# Editing a minibinder against molybdopterin synthase

A tryptophan on a strand, with other aromatic side chains and a methionine nearby, marks this site on the molybdopterin synthase catalytic subunit of a Gammaproteobacteria bacterium. The binder has 64 residues in three helices. Every structure and outcome here is computed, and none is measured in a laboratory.

Target sequence: MIKLSKNPFNPYQELAKWTKIQENGKYGACCNFIGTMRDFNLSDNVTHMSLQHYDKMTIKQLENITKICQDKFKIIDSLMIHRIGDIEPNDTIVLIATISAHRDEAFKSCRFLIEELKHKATFWKQETLKNTQKRWVLGN

Starting binder: DQELRELAEEALERISEFAEEDDDKADAEAFKKTIRESYAEAQYNPTVAKISKHLLKNALEVLQ

Predicted structure:
């Protein structure tokens, strides 16, 4: 499942909701990653971040990444929820989860998804600093 | 920077071709504005130029 969210979300509630759908006795491992916005970057205080993108393009890229992951690893399902738009410190930026029969595939696939998302991202990220200046940055 | 210009120009064209629905056109136009704004800063900022090339290459892989 792939979701883009304009609004703040609770990653623990989303994960609990998604895993409840998966309660069919088929999975034995779940691995997840939660990325959050820090109030600092590049030795500066950061007060705001804007994630600018094109929805149709972004969804297609995340679908392509997920398909490659499913072809490479024996996973039952995966979850990717990414925040978009206006983001503040402590907000969740990304939730990734993978489920598989055994732990090795869950760990490897979850790591693969976050690394591919980072390297193949199509988000233009603009930070606002405490002094109100704005800058473009490469995402983490 | 000739590579950056070529990437930006191709991306802007491909976004227009990729957007075929009416509600999708507004999102596409907003994203083109983002590309143009970051491209303008890239003329004065080598770090922004490097970031822009990376993101534009990723975008073009999807927009093909």
């Amino acid at each position: 499942m792939i979701k883009l969210s304009k609004n703040p979300f609770n990653p623990y509630q989303e994960l609990a909701k998604w895993t409840k759908i998966q309660e069919n006795g088929k999975y034995g491992a779940c691995c997840n990653f939660i990325g959050t916005m820090r109030d600092f970057n590049l030795s500066d205080n950061v007060t705001h971040m804007s994630l600018q993108h094109y929805d149709k393009m972004t969804i297609k890229q995340l679908e392509n990444i997920t398909k490659i992951c499913q072809d490479k690893f024996k996973i039952i399902d995966s979850l990717m929820i990414h925040r978009i738009g206006d983001i503040e410190p402590n907000d969740t930026i990304v939730l990734i989860a993978t489920i598989s029969a055994h732990r090795d595939e869950a760990f490897k696939s979850c790591r693969f998804l976050i690394e591919e998302l980072k390297h193949k991202a199509t988000f233009w990220k603009q930070e606002t600093l405490k002094n109100t200046q704005k800058r473009w940055v490469l995402g983490n | 920077d000739q590579e950056l210009r070529e990437l930006a120009e191709e991306a802007l064209e491909r976004i227009s071709e990729f957007a075929e629905e009416d509600d999708d056109k507004a999102d596409a136009e907003a994203f083109k504005k983002t590309i143009r704004e970051s491209y303008a800063e890239a003329q004065y900022n080598p770090t922004v130029a490097k970031i822009s090339k990376h993101l534009l290459k990723n975008a073009l892989e999807v927009l093909q």

Each design is made from, and compared with, the working design, which begins as this binder and is replaced only by something predicted to be better.

## N58E

Q: Binder Asn58, in helix 3, hydrogen-bonds to the backbone of target His119 and Ala121 and rests against Lys120. Could you tell me whether N58E improves predicted affinity?

A: No, predicted affinity drops. Glutamate still touches target Lys120 but loses both hydrogen bonds, probably because it lacks asparagine's amide donor.

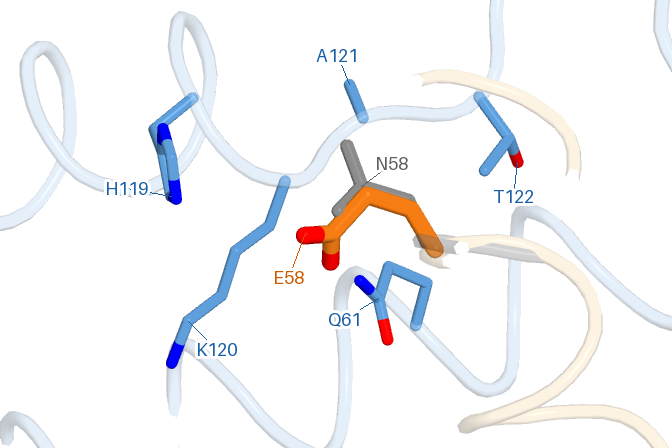
N58E, with the old side chain gray, the new one orange, and target Gln61 and His119 through Thr122 blue. In every panel, a dashed line is a polar contact in that particular model; some don't hold up in repeat predictions, and the text doesn't count them.

## V62S

Q: Binder Val62, in helix 3, lies against target Met57, Lys60 and Gln61. Would V62S be a gain or a loss for predicted binding?

A: A large loss. Serine hydrogen-bonds to target Gln61 and, through its backbone, Lys60, but leaves Met57. These polar links apparently cannot replace valine's nonpolar packing.

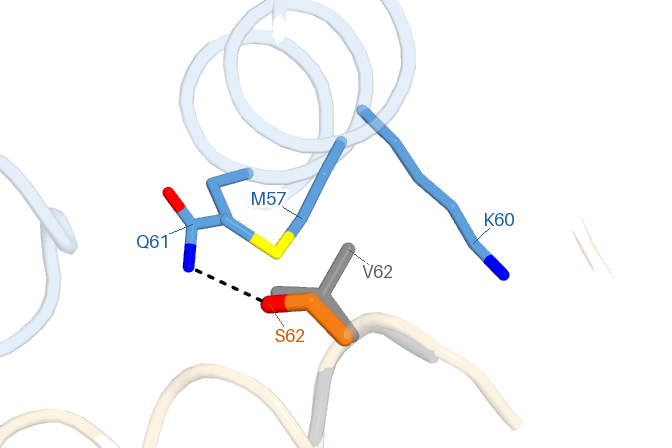
V62S beside target Met57, Lys60 and Gln61.

## S38Y

Q: Binder Ser38, in helix 2, hydrogen-bonds to target Trp124 and touches Trp136. Does S38Y do anything to modelled binding?

A: Yes, it weakens it. Tyrosine meets both tryptophans without that hydrogen bond, while binder Thr34 and Ile35 lose contacts. The ring may crowd a spot suited to something small.

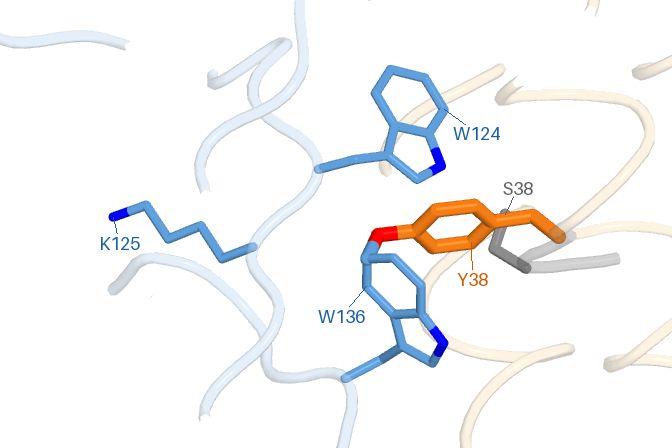
S38Y beside target Trp124, Lys125 and Trp136.

## N58D

Q: Binder Asn58 bonds to the target loop at His119 and Ala121. Up, down, or flat: predicted binding after N58D?

A: Far down. Aspartate touches target Thr122 but makes neither backbone bond, and binder His54 loses its bond to target His119. Since aspartate matches asparagine in size, the missing donor or added charge is the likely cause, as with glutamate.

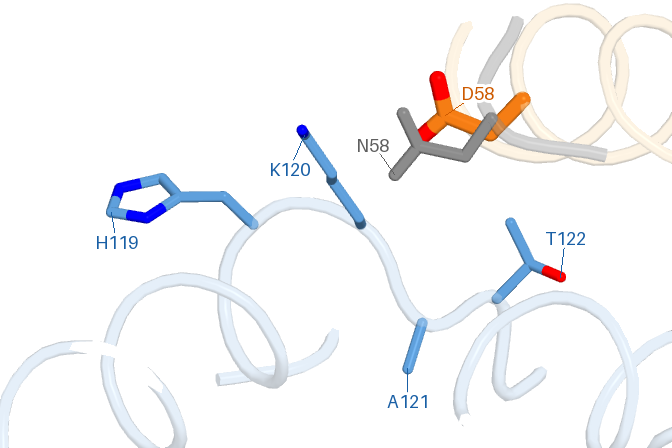
N58D beside target His119, Lys120, Ala121 and Thr122.

## D23E and T47R

Q: Binder Asp23, in a loop, and Thr47, in helix 3, have no lasting contact with the target. In the computational model, do D23E and T47R tighten or loosen the complex?

A: They tighten it, and both enter the working design. Arg47 hydrogen-bonds to the backbone of target Trp136. Glu23 stays free, although binder Asp22 now engages target Tyr54. Either change could help, and neither edit is tested alone.

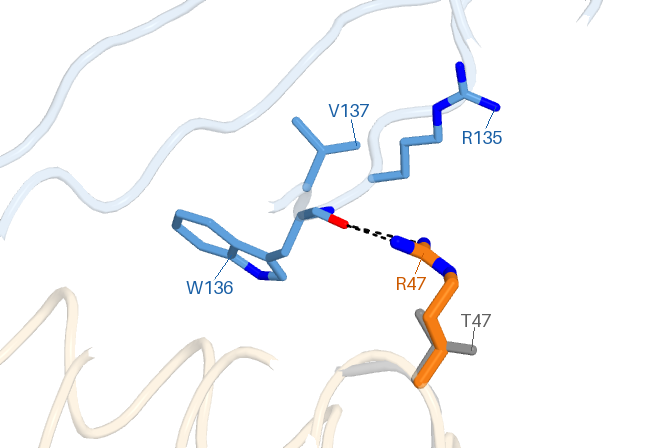
T47R beside target Arg135, Trp136 and Val137.

## E41P

Q: Binder Glu41, in helix 2, hydrogen-bonds to target Trp136. Could you tell me whether E41P improves computed affinity?

A: No, computed affinity drops. Proline only grazes that tryptophan, and binder Val48 loses contact with it. Besides removing the hydrogen bond, proline may distort the helix.

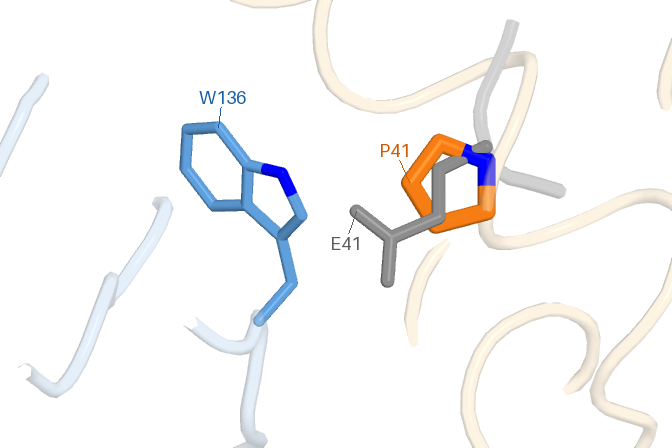
E41P beside target Trp136.

## A59V

Q: Binder Ala59, in helix 3, just brushes target Met57, Thr122 and Trp124. Would A59V be a gain or a loss for predicted binding?

A: A gain, so Val59 joins the working design. It sits firmly against those same residues, and binder Phe18 also reaches target Met57. The extra methyl groups probably fill a largely nonpolar gap.

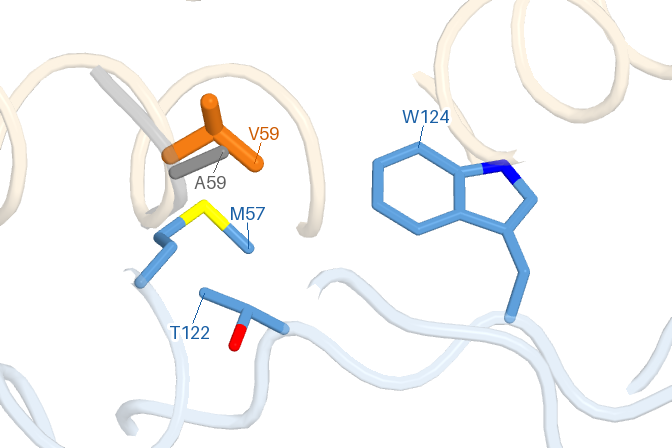
A59V beside target Met57, Thr122 and Trp124.

## A19W and V59H

Q: Binder Ala19, in helix 1, grazes target Tyr54, while binder Val59 contacts target Met57, Thr122 and Trp124. Do A19W and V59H do anything to modelled binding?

A: Yes, they weaken it greatly. Trp19 meets target Tyr54 and Met57. His59 keeps valine's partners, adds target Tyr54 and hydrogen-bonds to Trp124. However, binder Ile15 and Phe18 lose their hold on that tyrosine. The larger rings may disrupt existing packing, though their effects cannot be separated.

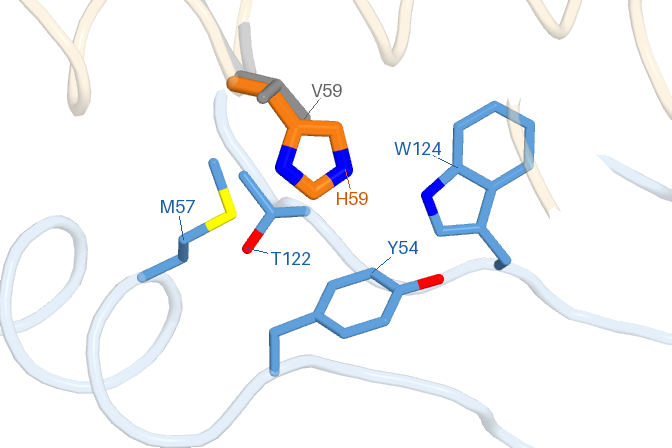
V59H beside target Tyr54, Met57, Thr122 and Trp124.

## A8L

Q: Binder Ala8, in helix 1, lies away from the target. Up, down, or flat: predicted binding after A8L?

A: Flat. Leucine does not reach the target either. Binder Ser38 loses its hydrogen bond to target Trp124, suggesting that this bond alone is not decisive.

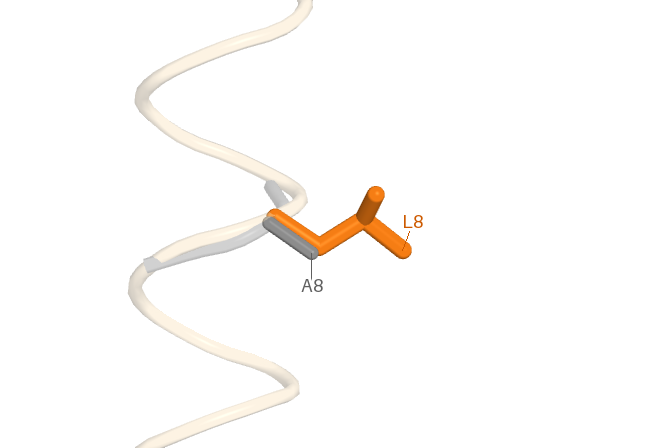
A8L, with no target residue near enough to show.

## E37K and K57R

Q: Binder Glu37, in helix 2, and Lys57, in helix 3, lack stable target contacts. In the model, do E37K and K57R tighten or loosen the complex?

A: Neither; the modelled complex holds about as well. Lys37 only skims target Trp136 and Arg57 finds no partner, which probably explains the tie.

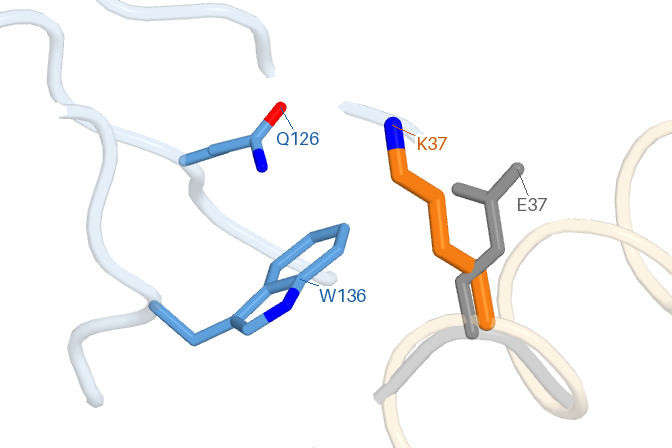
E37K near target Gln126 and Trp136.

## E37K

Q: The working design still has Glu37, with no regular target partner. Could you tell me whether E37K alone improves predicted affinity?

A: No, predicted affinity is steady. Lysine again grazes target Trp136, so the charge here seems unimportant.

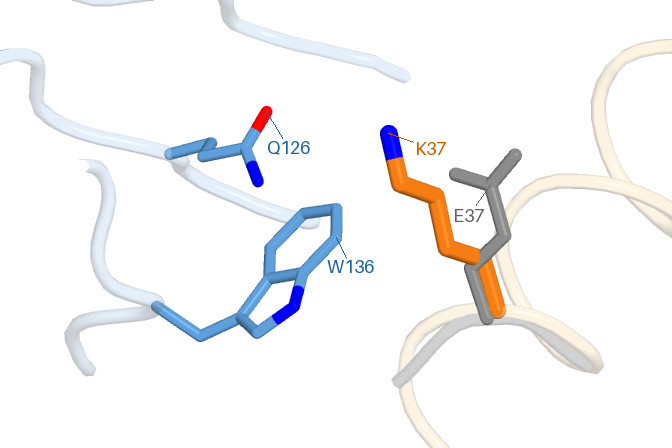
E37K with target Gln126 and Trp136 alongside.

## E13K

Q: Binder Glu13, in helix 1, is outside the interface. Would E13K be a gain or a loss for computed binding?

A: Neither one. Lysine also stays clear of the target, presumably too distant for the charge reversal to matter.

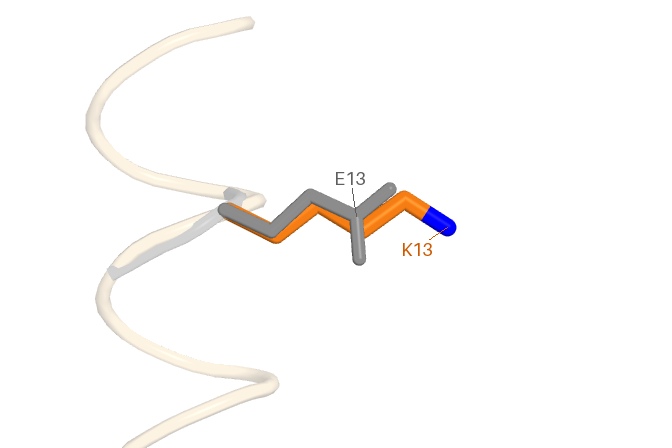
E13K, with no target residue within drawing range.

## L56A

Q: Binder Leu56, in helix 3, leans on target Trp124. Does L56A do anything to predicted binding?

A: Yes, it weakens it. Alanine scarcely reaches the ring, probably leaving its nonpolar surface less well covered.

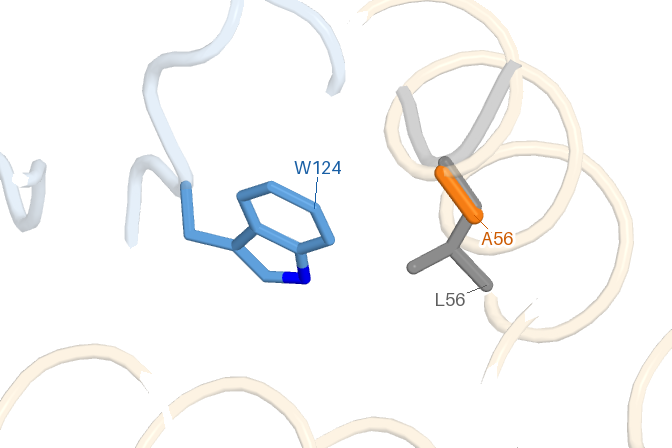
L56A beside target Trp124.

## P46G

Q: Binder Pro46, early in helix 3, makes no persistent target contact. Up, down, or flat: modelled binding after P46G?

A: Flat. Glycine makes none either. The backbone bond from binder Val62 to target Lys60 disappears, apparently at little cost.

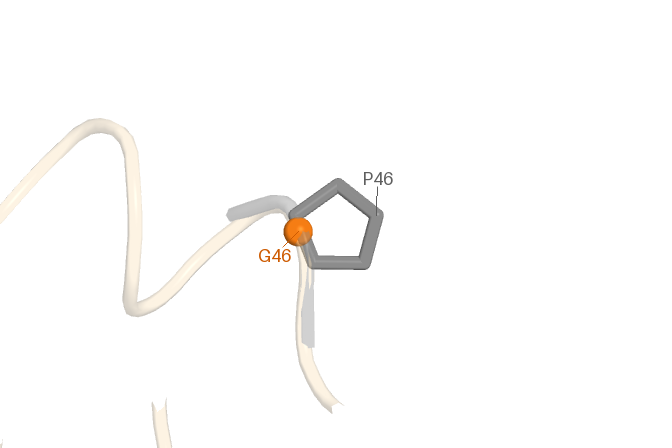
P46G, with no target residue close enough to appear.

## A8L and S52T

Q: Binder Ala8, in helix 1, and Ser52, in helix 3, both sit off the interface. In the model, do A8L and S52T tighten or loosen the complex?

A: Neither; modelled binding is about the same. The likely reason is that neither new side chain engages the target.

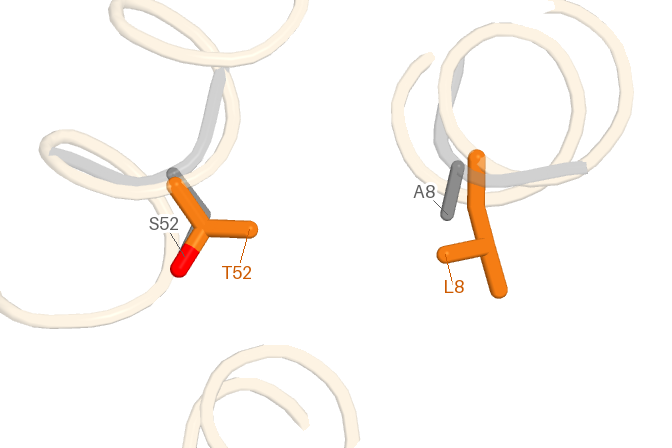
S52T and A8L, with no target residue near enough to draw.

## L56K

Q: Binder Leu56 still rests on target Trp124. Could you tell me whether L56K improves predicted affinity?

A: No, predicted affinity drops sharply. Lysine keeps no stable target contact, and binder Ile35 also loses target Trp124. As with alanine, packing is lost, and a charge in these nonpolar surroundings probably adds to the cost.

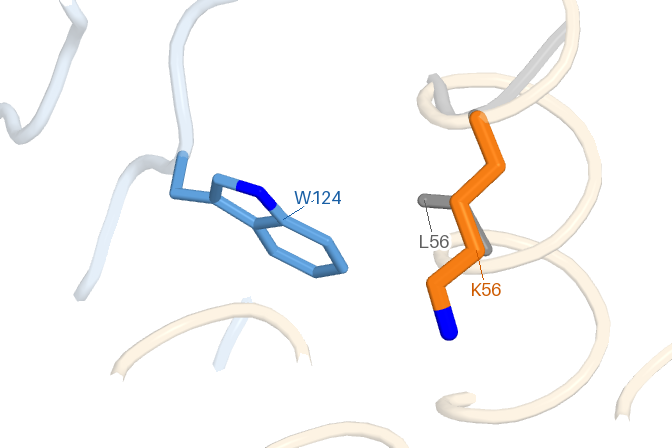
L56K beside target Trp124.

## E13K and K57R

Q: Binder Glu13, in helix 1, and Lys57, in helix 3, have no consistent target partners. Would E13K with K57R be a gain or a loss for predicted binding?

A: Neither one. Both replacements remain outside the interface, which likely explains why they are tolerated.

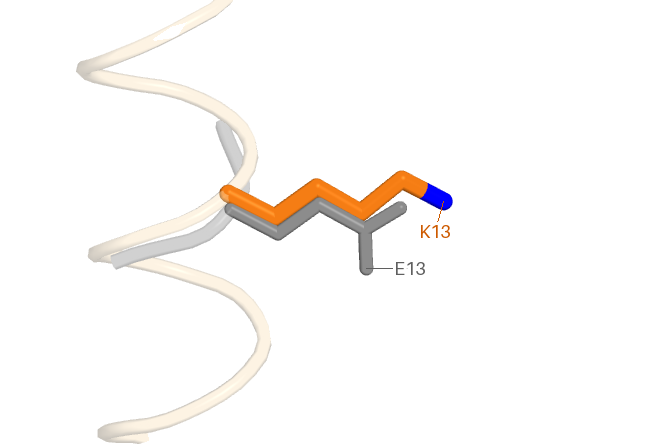
E13K, with no target residue close enough to show.

## The final design

The best design overall carries D23E, T47R and A59V. It is predicted to bind far better than the starting binder, and its interface is modelled with confidence.

Final sequence: DQELRELAEEALERISEFAEEDEDKADAEAFKKTIRESYAEAQYNPRVAKISKHLLKNVLEVLQ

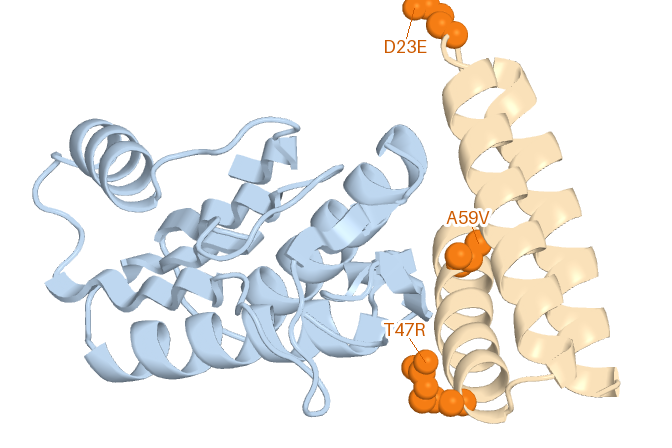
The final complex, with the target pale blue, the binder pale orange, and side chains that differ from the start as orange spheres.

## What this target wants from a binder

The predictions favor nonpolar cover for target Tyr54, Met57 and Trp124. Binder Ile15, Phe18, Phe31, Ile35 and Leu55 supply much of it, though none is edited here. The direct evidence comes from helix 3, where leucine is favored at binder position 56 and valine at 59 and 62.

Around this patch, they favor a neutral hydrogen-bond donor, binder Asn58, facing the backbone of target His119 and Ala121. Near target Trp136, the binder's small Ser38 and helix-compatible Glu41 are preferred. Binder Arg47 reaches that tryptophan's backbone, but its predicted benefit is seen only together with Glu23.

On the binder, the predictions argue against acids at 58, alanine or lysine at 56, serine at 62, a bulky ring at 38, proline at 41, and large rings at 19 and 59 together. They favor filling small nonpolar gaps with modest side chains that leave neighboring contacts intact.